The starting design was an antibody Fv modelled against the LSM domain-containing protein of Hexamita inflata.

Target sequence: MDINSATDLLKIALQEKVKVYITDGSEIIGWLIAYDEQQNLVLKNATTKYLGIEKHFQTLFIRANNLKFLSKLDLSKEM

Starting design: VH: EVQLVQSGAEVKKPGASVKVSCKASGYTSTNYLFYWVRQAPGQGLEWIGEIDADDKRTNFNEKFKSRATLTVDTSTSTAYLELSSLRSEDTAVYYCARHRRDMYWGQGTLVTVSS VL: DIQMTQSPSSLSASVGDRVTITCKASQNVIQLVAWFQQKPGKAPKGLIRSGNILVSGVPSRFSGSGSGTDFTLTISSLQPEDFATYYCQQMLYDPYTFGQGTKVEIK

The predicted pose of the binder on its target:
């Protein structure tokens, strides 16, 4: 897996469940379904967590200005 | 390689319910959305809904929301679609699919609703 | 609901031809369009996701392009095994609607 830029990482994460860390300390878990060249994101089935409060959004738009970093969330289980 | 194997064909009368199963085998995880799609004879494809295998949250095509139930048994890696109050226009092949960067589909389950 | 309109509804082409199928969304779907191939009596098979990303194991003669409302599936050199019906699907707004299909026949 070659990752040459932040855009390359986002392309690899498309249609993956990701954890997004927001500059205000919020954490968001959801499915990355779109991004643009400014790295604005669209997640679906997203859950936000901020100061212990969880909220659910069917579709959530995240502006690049608020994005701290993103990681793929691998929820593998042994079978 | 992931395989999705669906339950066998069903014949139902109007007003009944049907429950279609979709068992995943091979490498498995809870990091998937299970999609359900149907195709009436000679017709195109219609999205029914989806379930997130991790948090069990669902999203439905509003057309089906009052009659459809989606579940996942993670211990058996099996997703289920239950459709109640069946009508003749529900006759279709019902497909499950697992959507991630790989797009796997089950073989389909024919449900026939006839009086 | 977002309407996905495919063009053409059917086409005939020769082995080796470049084939182009278009899909127009009634609203902006960014790039969240998938393309599927379905042969008679078989389940659909994913070809392209997120507008232009080739699904693993799909031959490189298949490609996708477009964003916003206008999307294209291209088969660069049609092969005999490409005889099938092709569907687009938007995946941004529920319900995740499919196009009506394009039947590709090989002369």
């Amino acid at each position: 897996m070659d990752i040459n830029s932040a855009t390359d990482l986002l392309k690899i994460a498309l249609q993956e469940k990701v954890k997004v860390y927001i500059t205000d300390g919020s954490e968001i878990i959801g499915w990355l379904i779109a991004y643009d060249e400014q790295q604005n994101l669209v997640l679906k089935n997203a859950t936000t967590k901020y100061l212990g409060i969880e909220k659910h959004f069917q579709t959530l738009f995240i502006r690049a200005n608020n994005l701290k970093f993103l990681s793929k969330l691998d929820l593998s289980k042994e079978m | 390689e992931v395989q999705l194997v669906q339950s066998g064909a069903e014949v139902k009368k109007p007003g009944a319910s049907v429950k279609v199963s979709c068992k995943a085998s091979g490498y498995t995880s809870t990091n998937y959305l299970f999609y359900w799609v149907r195709q009436a004879p000679g017709q195109g494809l219609e999205w029914i809904g989806e379930i997130d295998a991790d948090d069990k949250r669902t999203n439905f095509n509003e057309k089906f929301k009052s009659r459809a139930t989606l579940t996942v048994d993670t211990s058996t890696s099996t997703a289920y679609l239950e459709l109640s109050s069946l009508r003749s226009e529900d006759t279709a092949v019902y497909y499950c699919a697992r959507h991630r960067r790989d797009m796997y589909w089950g073989q389909g389950t024919l449900v026939t609703v006839s009086s | 609901d977002i309407q996905m309109t495919q063009s053409p509804s059917s086409l005939s082409a020769s082995v080796g031809d470049r084939v182009t199928i278009t899909c127009k969304a009634s609203q902006n779907v960014i790039q969240l369009v998938a393309w599927f191939q379905q042969k008679p009596g078989k389940a659909p098979k994913g070809l392209i996701r997120s507008g232009n990303i080739l699904v693993s194991g799909v031959p490189s003669r298949f490609s996708g392009s477009g964003s916003g409302t206008d999307f294209t599936l291209t088969i660069s050199s049609l092969q005999p095994e490409d005889f099938a019906t092709y569907y687009c699907q938007q995946m941004l707004y529920d319900p995740y609607t499919f196009g009506q299909g394009t039947k590709v026949e090989i002369k």

Residues are numbered sequentially along each chain, not by an antibody scheme. Binder residues carry a VH or VL prefix, and all others belong to the target. Every structure and binding effect described here was computed, not measured.

The design lay across a site formed largely by strands. In CDR-H1, VH L33 rested against W31 and VH Y35 hydrogen-bonded to K44. CDR-H2 supplied salt bridges from VH E50 to K44 and from VH D52, D54 and D55 to K17, while VH R100 and R101 in CDR-H3 paired with E16. VL reached I33, A34, K11 and the L14 backbone. Each variant was built on, and compared with, the best design so far, called the template.

## Variant 1: VH D52R

Modeling suggested that, upon VH D52R, the binder lost much of its affinity. The aspartate had formed a salt bridge with K17 and hydrogen bonds with W31 and N45. The variant could not be placed reliably, plausibly because a long, positive side chain now faced a lysine.

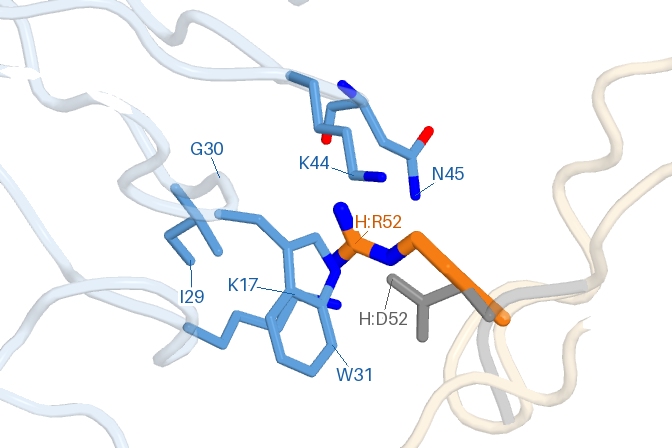
VH D52R near target K17, W31, K44 and N45, with the variant laid onto the earlier pose (old side chain gray, new orange, target blue). Here and below, any dashes link polar atoms that lie close in one sampled model; the text counts only contacts that most of the models share.

## Variant 2: VH Y32H, VH R57P

With VH Y32H and VH R57P, binding would probably be severely compromised. VH Y32 had only grazed W31, whereas VH R57 had lain against N45 and H56. No dependable binding mode emerged. Proline may have distorted CDR-H2 as well as removing those contacts, but the edits were not separated.

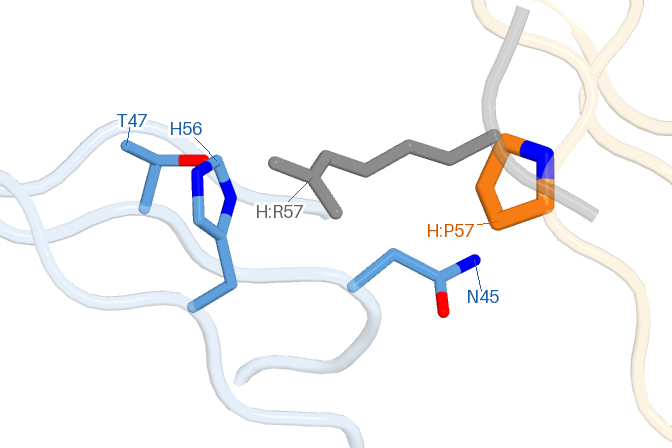
VH R57P with target N45, T47 and H56.

## Variant 3: VH Y32Q, VH R100Q

In this binder, VH Y32Q with VH R100Q left predicted binding about the same, and the template was kept. VH Q32 brushed W31 as the tyrosine had. VH Q100 gave up the E16 salt bridge for faint contact with Q15, E16 and W31, while VH R101 gained a hydrogen bond to the I12 backbone. The lost bridge thus appeared dispensable.

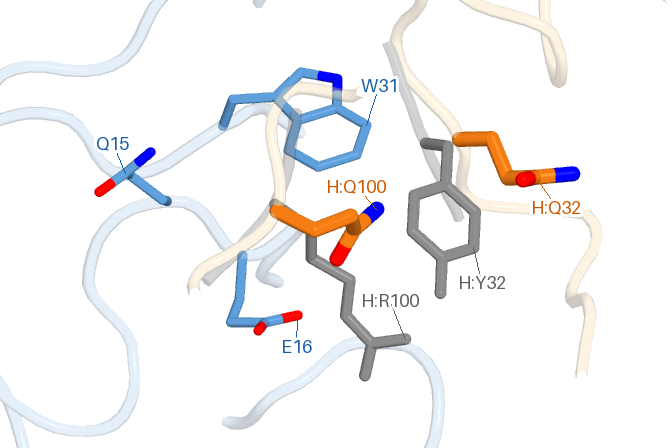
VH R100Q and VH Y32Q with target Q15, E16 and W31.

## Variant 4: VH L33K, VH E50R

The variant carrying VH L33K and VH E50R behaved in the model as a badly compromised binder. The leucine had covered W31 and the glutamate had paired with K44. The new complex was too uncertain to assign contacts. Both edits brought positive charge toward K44, making repulsion a likely cause.

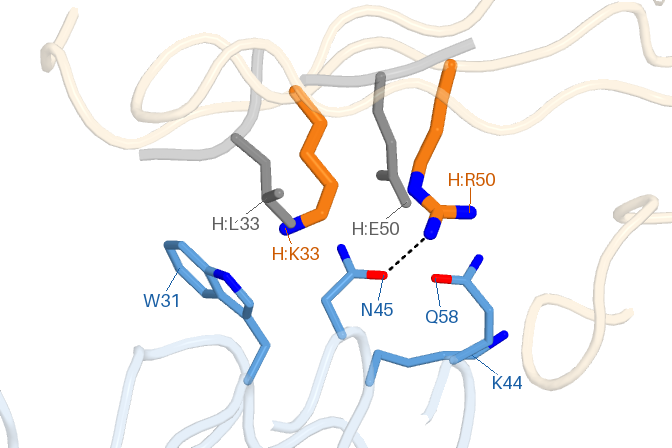
VH L33K and VH E50R with target W31, K44, N45 and Q58.

## Variant 5: VH L33F, VH Y35I

Predictions for VH L33F with VH Y35I suggested better binding, and this variant became the template. Where leucine had reached only W31, VH F33 spread across W31, K44 and N45. VH I35 abandoned the tyrosine's hydrogen bond to K44, but VL Y96 settled against that lysine, and VL R49 shifted its hydrogen bond from the L14 backbone to Q15. A broad ring suits a surface of indole and lysine methylenes, although neither edit could be credited alone.

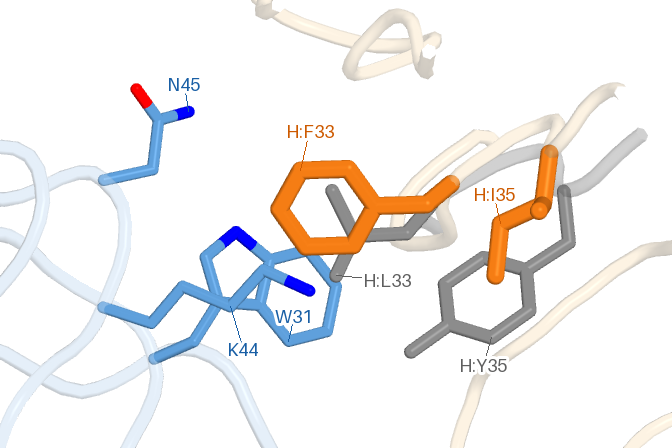
VH L33F and VH Y35I with target W31, K44 and N45.

## Variant 6: VH R100K, VL L92A

Following VH R100K and VL L92A, predicted binding was reduced. VH K100 stayed against W31 but formed its salt bridge with D74 instead of E16. VL A92 lost the leucine's light contact with I33, V42 and T59. Hydrogen bonds from VH H99 and VL R49 to Q15 also disappeared, so preserving the charge did not preserve the surrounding interface.

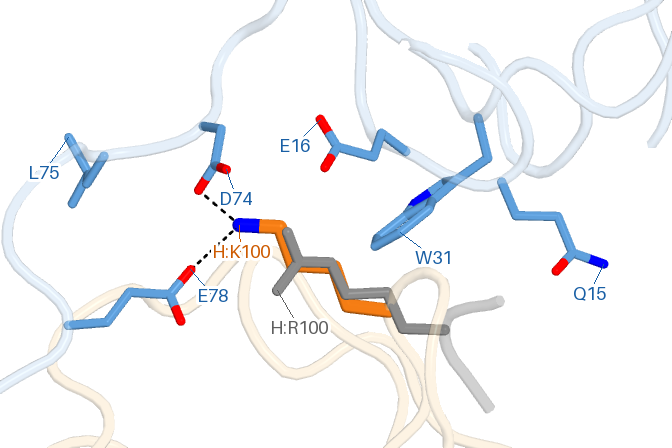
VH R100K with target Q15, E16, W31, D74, L75 and E78.

## Variant 7: VH H99Q, VL Y96W

Modeling suggested that, upon VH H99Q and VL Y96W, the binder lost affinity. VH H99 had hydrogen-bonded to Q15, and VL Y96 had leaned on K44 while hydrogen-bonding to Q58. Both replacements made only marginal contact. New bonds to the target backbone, from VH R100 to S76 and VL R49 to L14, apparently did not compensate.

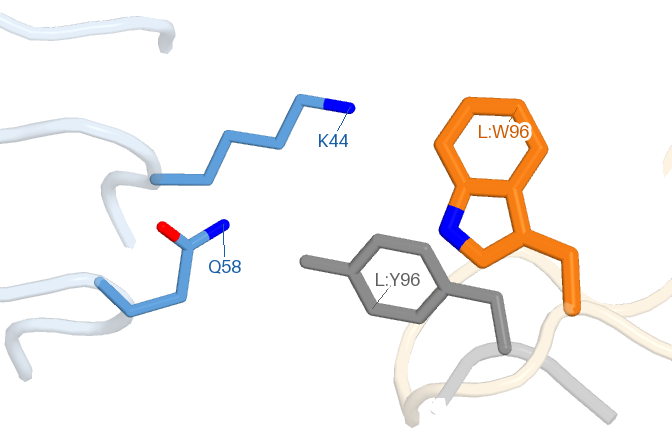
VL Y96W with target K44 and Q58.

## Variant 8: VH T28V, VL M91Y

If VH T28V and VL M91Y were made, binding would probably be greatly compromised. VH V28 lost a slight contact with S76. VL Y91, replacing a methionine that skimmed I33, hydrogen-bonded to Q15, while VL R49 and VL S50 lost their bonds to that residue. The bulky ring may have disturbed this polar network, though its effect was not isolated.

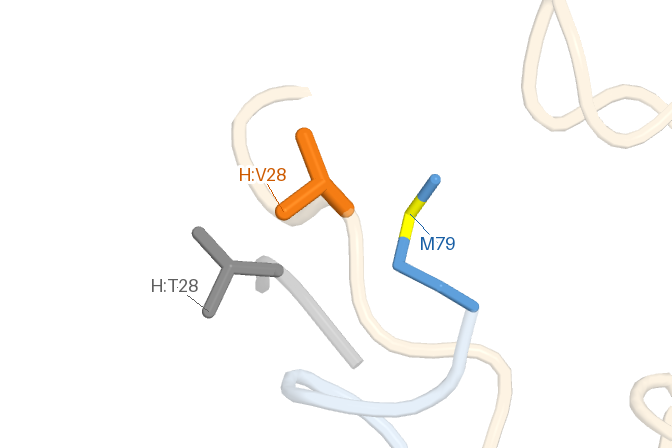
VH T28V with target M79.

## Variant 9: VH F33E

In this binder, VH F33E reduced predicted binding. The glutamate kept contact with W31 and formed a salt bridge with K44, but lacked the ring's packing against K44 and N45. VH H99 and VL R49 also released Q15. Aromatic coverage seemed worth more here than an added charge pair, perhaps because burying a carboxylate is costly.

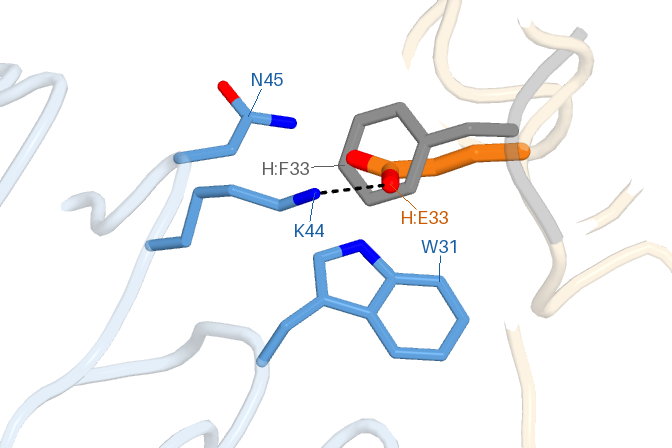
VH F33E with target W31, K44 and N45.

## Variant 10: VH Y32M, VH F33Y

The variant with VH Y32M and VH F33Y was modelled as a much weaker binder. Contacts at the edited positions explained little: VH M32 still grazed W31, and VH Y33 still covered W31, K44 and N45. Elsewhere, VH T30 and VH N31 gained bonds to the L75 and L73 backbone while VL R49 and VL S50 lost theirs to Q15, hinting at a shift in seating.

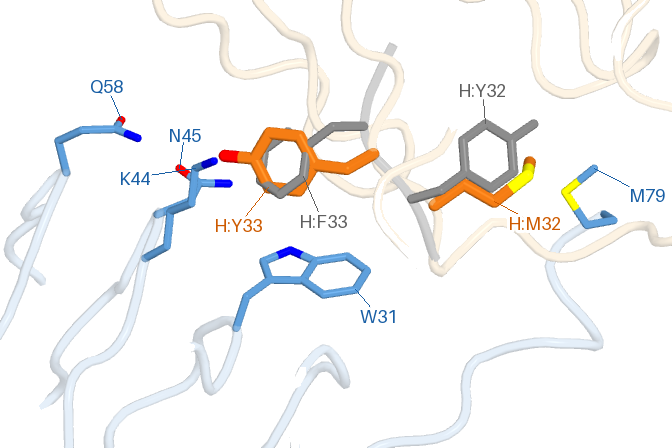
VH F33Y and VH Y32M with target W31, K44, N45, Q58 and M79.

## Variant 11: VH F33Y, VH R101S

Predictions for VH F33Y with VH R101S suggested poorer binding. VH Y33 retained W31 and K44 but not N45. VH S101 replaced the E16 salt bridge with a hydrogen bond, and also removed a positive charge near K72. VL R49 and VL S50 again lost their bonds to Q15. Both variants containing VH Y33 fared worse, which cast suspicion on its hydroxyl, but each carried a second edit.

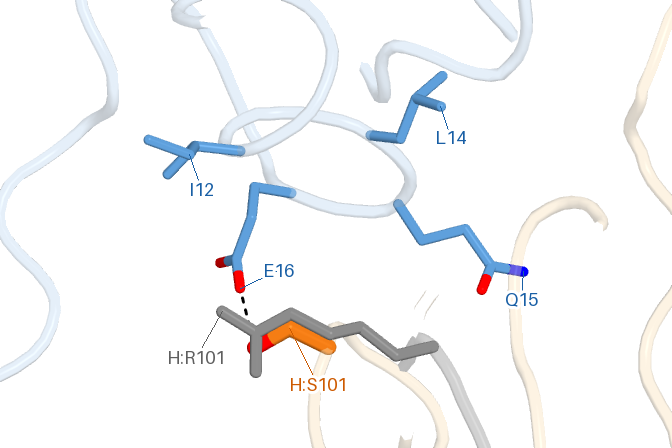
VH R101S with target I12, L14, Q15 and E16.

## Variant 12: VH R100M

Following VH R100M, predicted binding was enhanced, and the edit was carried forward. Arginine had bridged to E16 and rested on W31, whereas methionine nestled among Q15, W31, I33 and K44. VH D55 regained its salt bridge with K17, although VH H99 lost its bond to Q15. A flexible, nonpolar side chain probably suited this partly hydrophobic patch better than a charged one or the polar glutamine tried earlier.

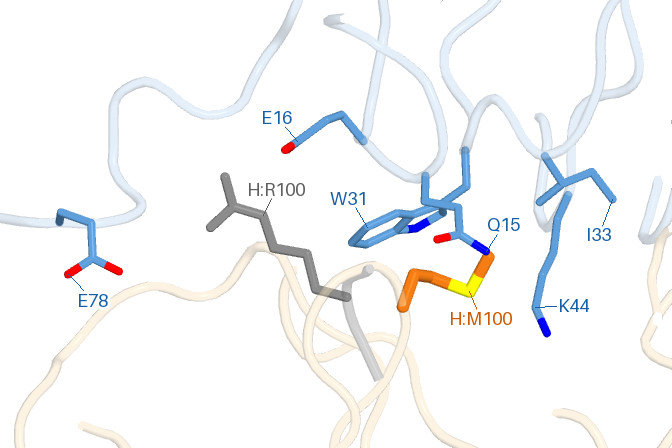
VH R100M with target Q15, E16, W31, I33, K44 and E78.

## Variant 13: VH Y32F, VL L32A

Modeling suggested that, upon VH Y32F and VL L32A, the binder gained affinity, and both edits entered the template. VH F32 remained at the edge of W31. VL A32 gave up the leucine's packing with I33 and A34, but nearby VL I30 came to rest on A34 and D36. VH N31 gained a hydrogen bond to K17 as VH D52 and VH D55 lost their salt bridges to it. The smaller side chain may have let CDR-L1 settle closer, though the edits were not tested apart.

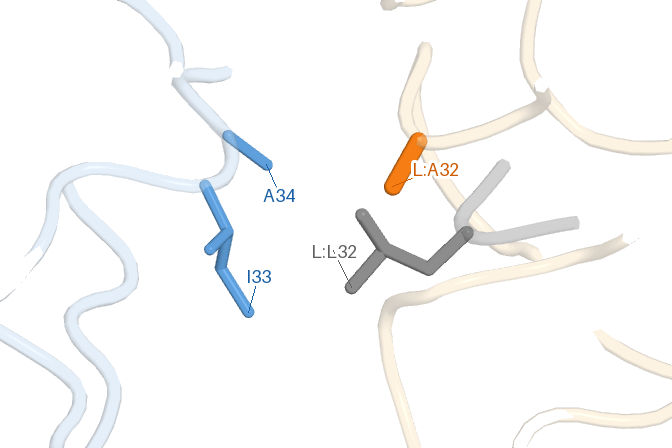
VL L32A with target I33 and A34.

## Variant 14: VL R49E, VL S50G

With VL R49E and VL S50G, binding would probably be compromised. VL R49, a framework residue, had hydrogen-bonded to the L14 backbone and to Q15, and VL S50 had lain against L14. Their replacements kept only faint contact, and VL Q31 also left L14. Glutamate is shorter than arginine and cannot donate a bond to a backbone carbonyl, which may account for part of the loss.

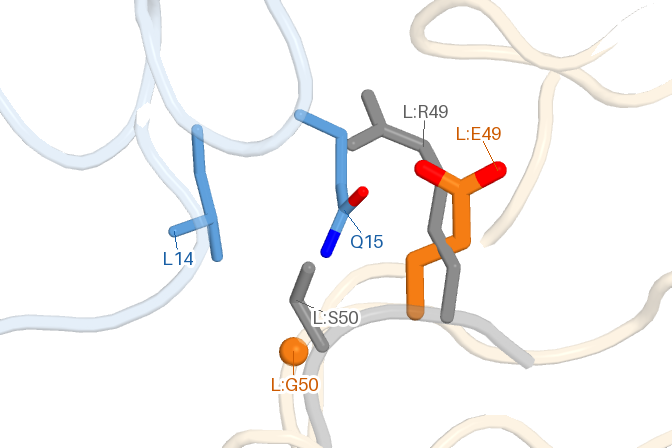
VL R49E and VL S50G with target L14 and Q15.

## Variant 15: VL Q31F

In this binder, VL Q31F sharply reduced predicted binding. The glutamine had contacted L14 and A34 and hydrogen-bonded to the Y35 backbone. Phenylalanine lay along A34, Y35 and D36 but could not make that bond. Contacts from VL I30 to D36, VL I53 to K11 and VH N31 to K17 were lost too, suggesting that the glutamine helped position the whole binder.

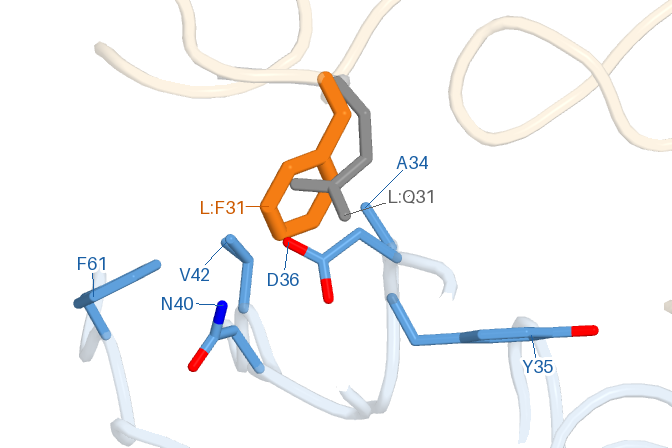
VL Q31F near target A34, Y35, D36, N40, V42 and F61, with the old binder laid onto the new pose.

## Variant 16: VL M91Q

Variant VL M91Q behaved in the model as a binder about equivalent to the template, and was not adopted. Glutamine turned the methionine's weak contact with Q15 and I33 into a hydrogen bond with Q15, while VL Q31 lost contact with L14. Unlike the variant with tyrosine here, it spared the other bonds to Q15, perhaps owing to its slimmer side chain.

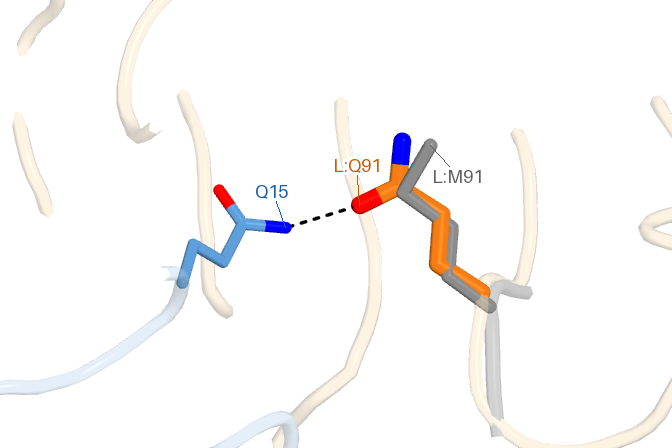
VL M91Q with target Q15.

## Variant 17: VH D52E

Predictions for VH D52E suggested essentially unchanged binding, so the template stood. The aspartate had by now kept only its hydrogen bond to N45. The longer glutamate preserved it, restored the K17 salt bridge and both bonded to and rested against W31. The contacts did not explain the absence of a gain.

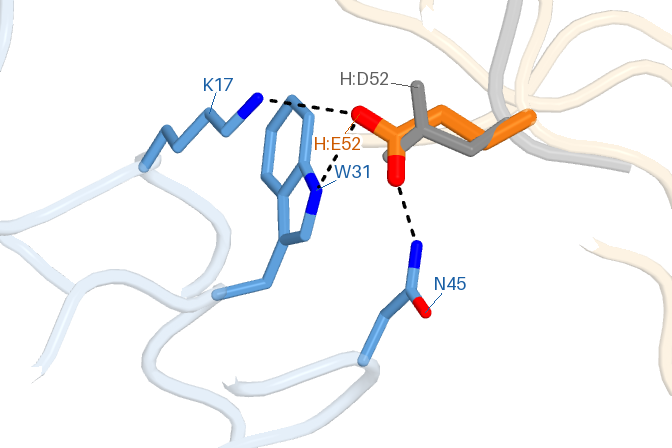
VH D52E with target K17, W31 and N45.

## Variant 18: VH D52E, VL M91Q

Following VH D52E together with VL M91Q, predicted binding was largely unaltered, and neither edit was retained. VH E52 again added K17 and W31 to the N45 contact, and VL Q91 again bonded to Q15. These extra polar contacts may have only repaid the cost of displacing water.

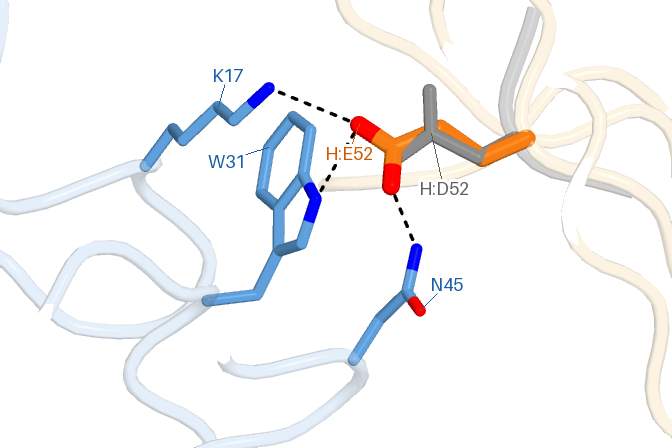
VH D52E with target K17, W31 and N45.

## Final design and target preferences

The best design was variant 13, carrying VH Y32F, L33F, Y35I and R100M and VL L32A. It was predicted to bind far better than the starting design, with a confidently modelled interface.

Final design: VH: EVQLVQSGAEVKKPGASVKVSCKASGYTSTNFFFIWVRQAPGQGLEWIGEIDADDKRTNFNEKFKSRATLTVDTSTSTAYLELSSLRSEDTAVYYCARHMRDMYWGQGTLVTVSS VL: DIQMTQSPSSLSASVGDRVTITCKASQNVIQAVAWFQQKPGKAPKGLIRSGNILVSGVPSRFSGSGSGTDFTLTISSLQPEDFATYYCQQMLYDPYTFGQGTKVEIK

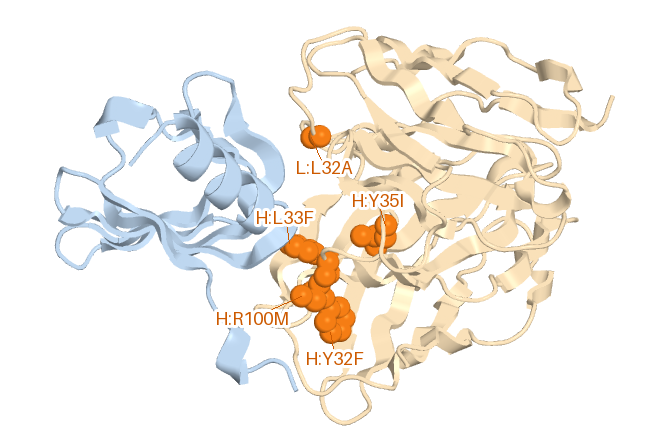
The whole final complex, with the target pale blue, the binder pale orange and side chains that differ from the start as orange spheres.

The predictions favored nonpolar side chains around W31: phenylalanine at VH 33, spanning W31, K44 and N45, and methionine at VH 100, although the latter was not among the final model's main contacts. Beside these, they favored acidic residues at VH 50 and VH 54 for K44 and K17, and either aspartate or glutamate at VH 52. The final design also kept VH R101 paired with E16.

In VL, the predictions favored hydrogen-bond donors for the target backbone, namely VL Q31 for Y35 and VL R49 for L14. Bonds to Q15 from VL R49 and VH H99 were often lost in weaker variants. Aliphatic VL I30, I53 and L92 covered A34, K11 and I33, with a small residue accommodated at VL 32.

The predictions disfavored positive charge facing K17 or K44, glutamate at VH 33 and phenylalanine at VL 31. Tyrosine at VH 33 or VL 91 and proline at VH 57 were suspect, but appeared only in paired edits. Extra hydrogen bonds and salt bridges did not by themselves improve predicted binding.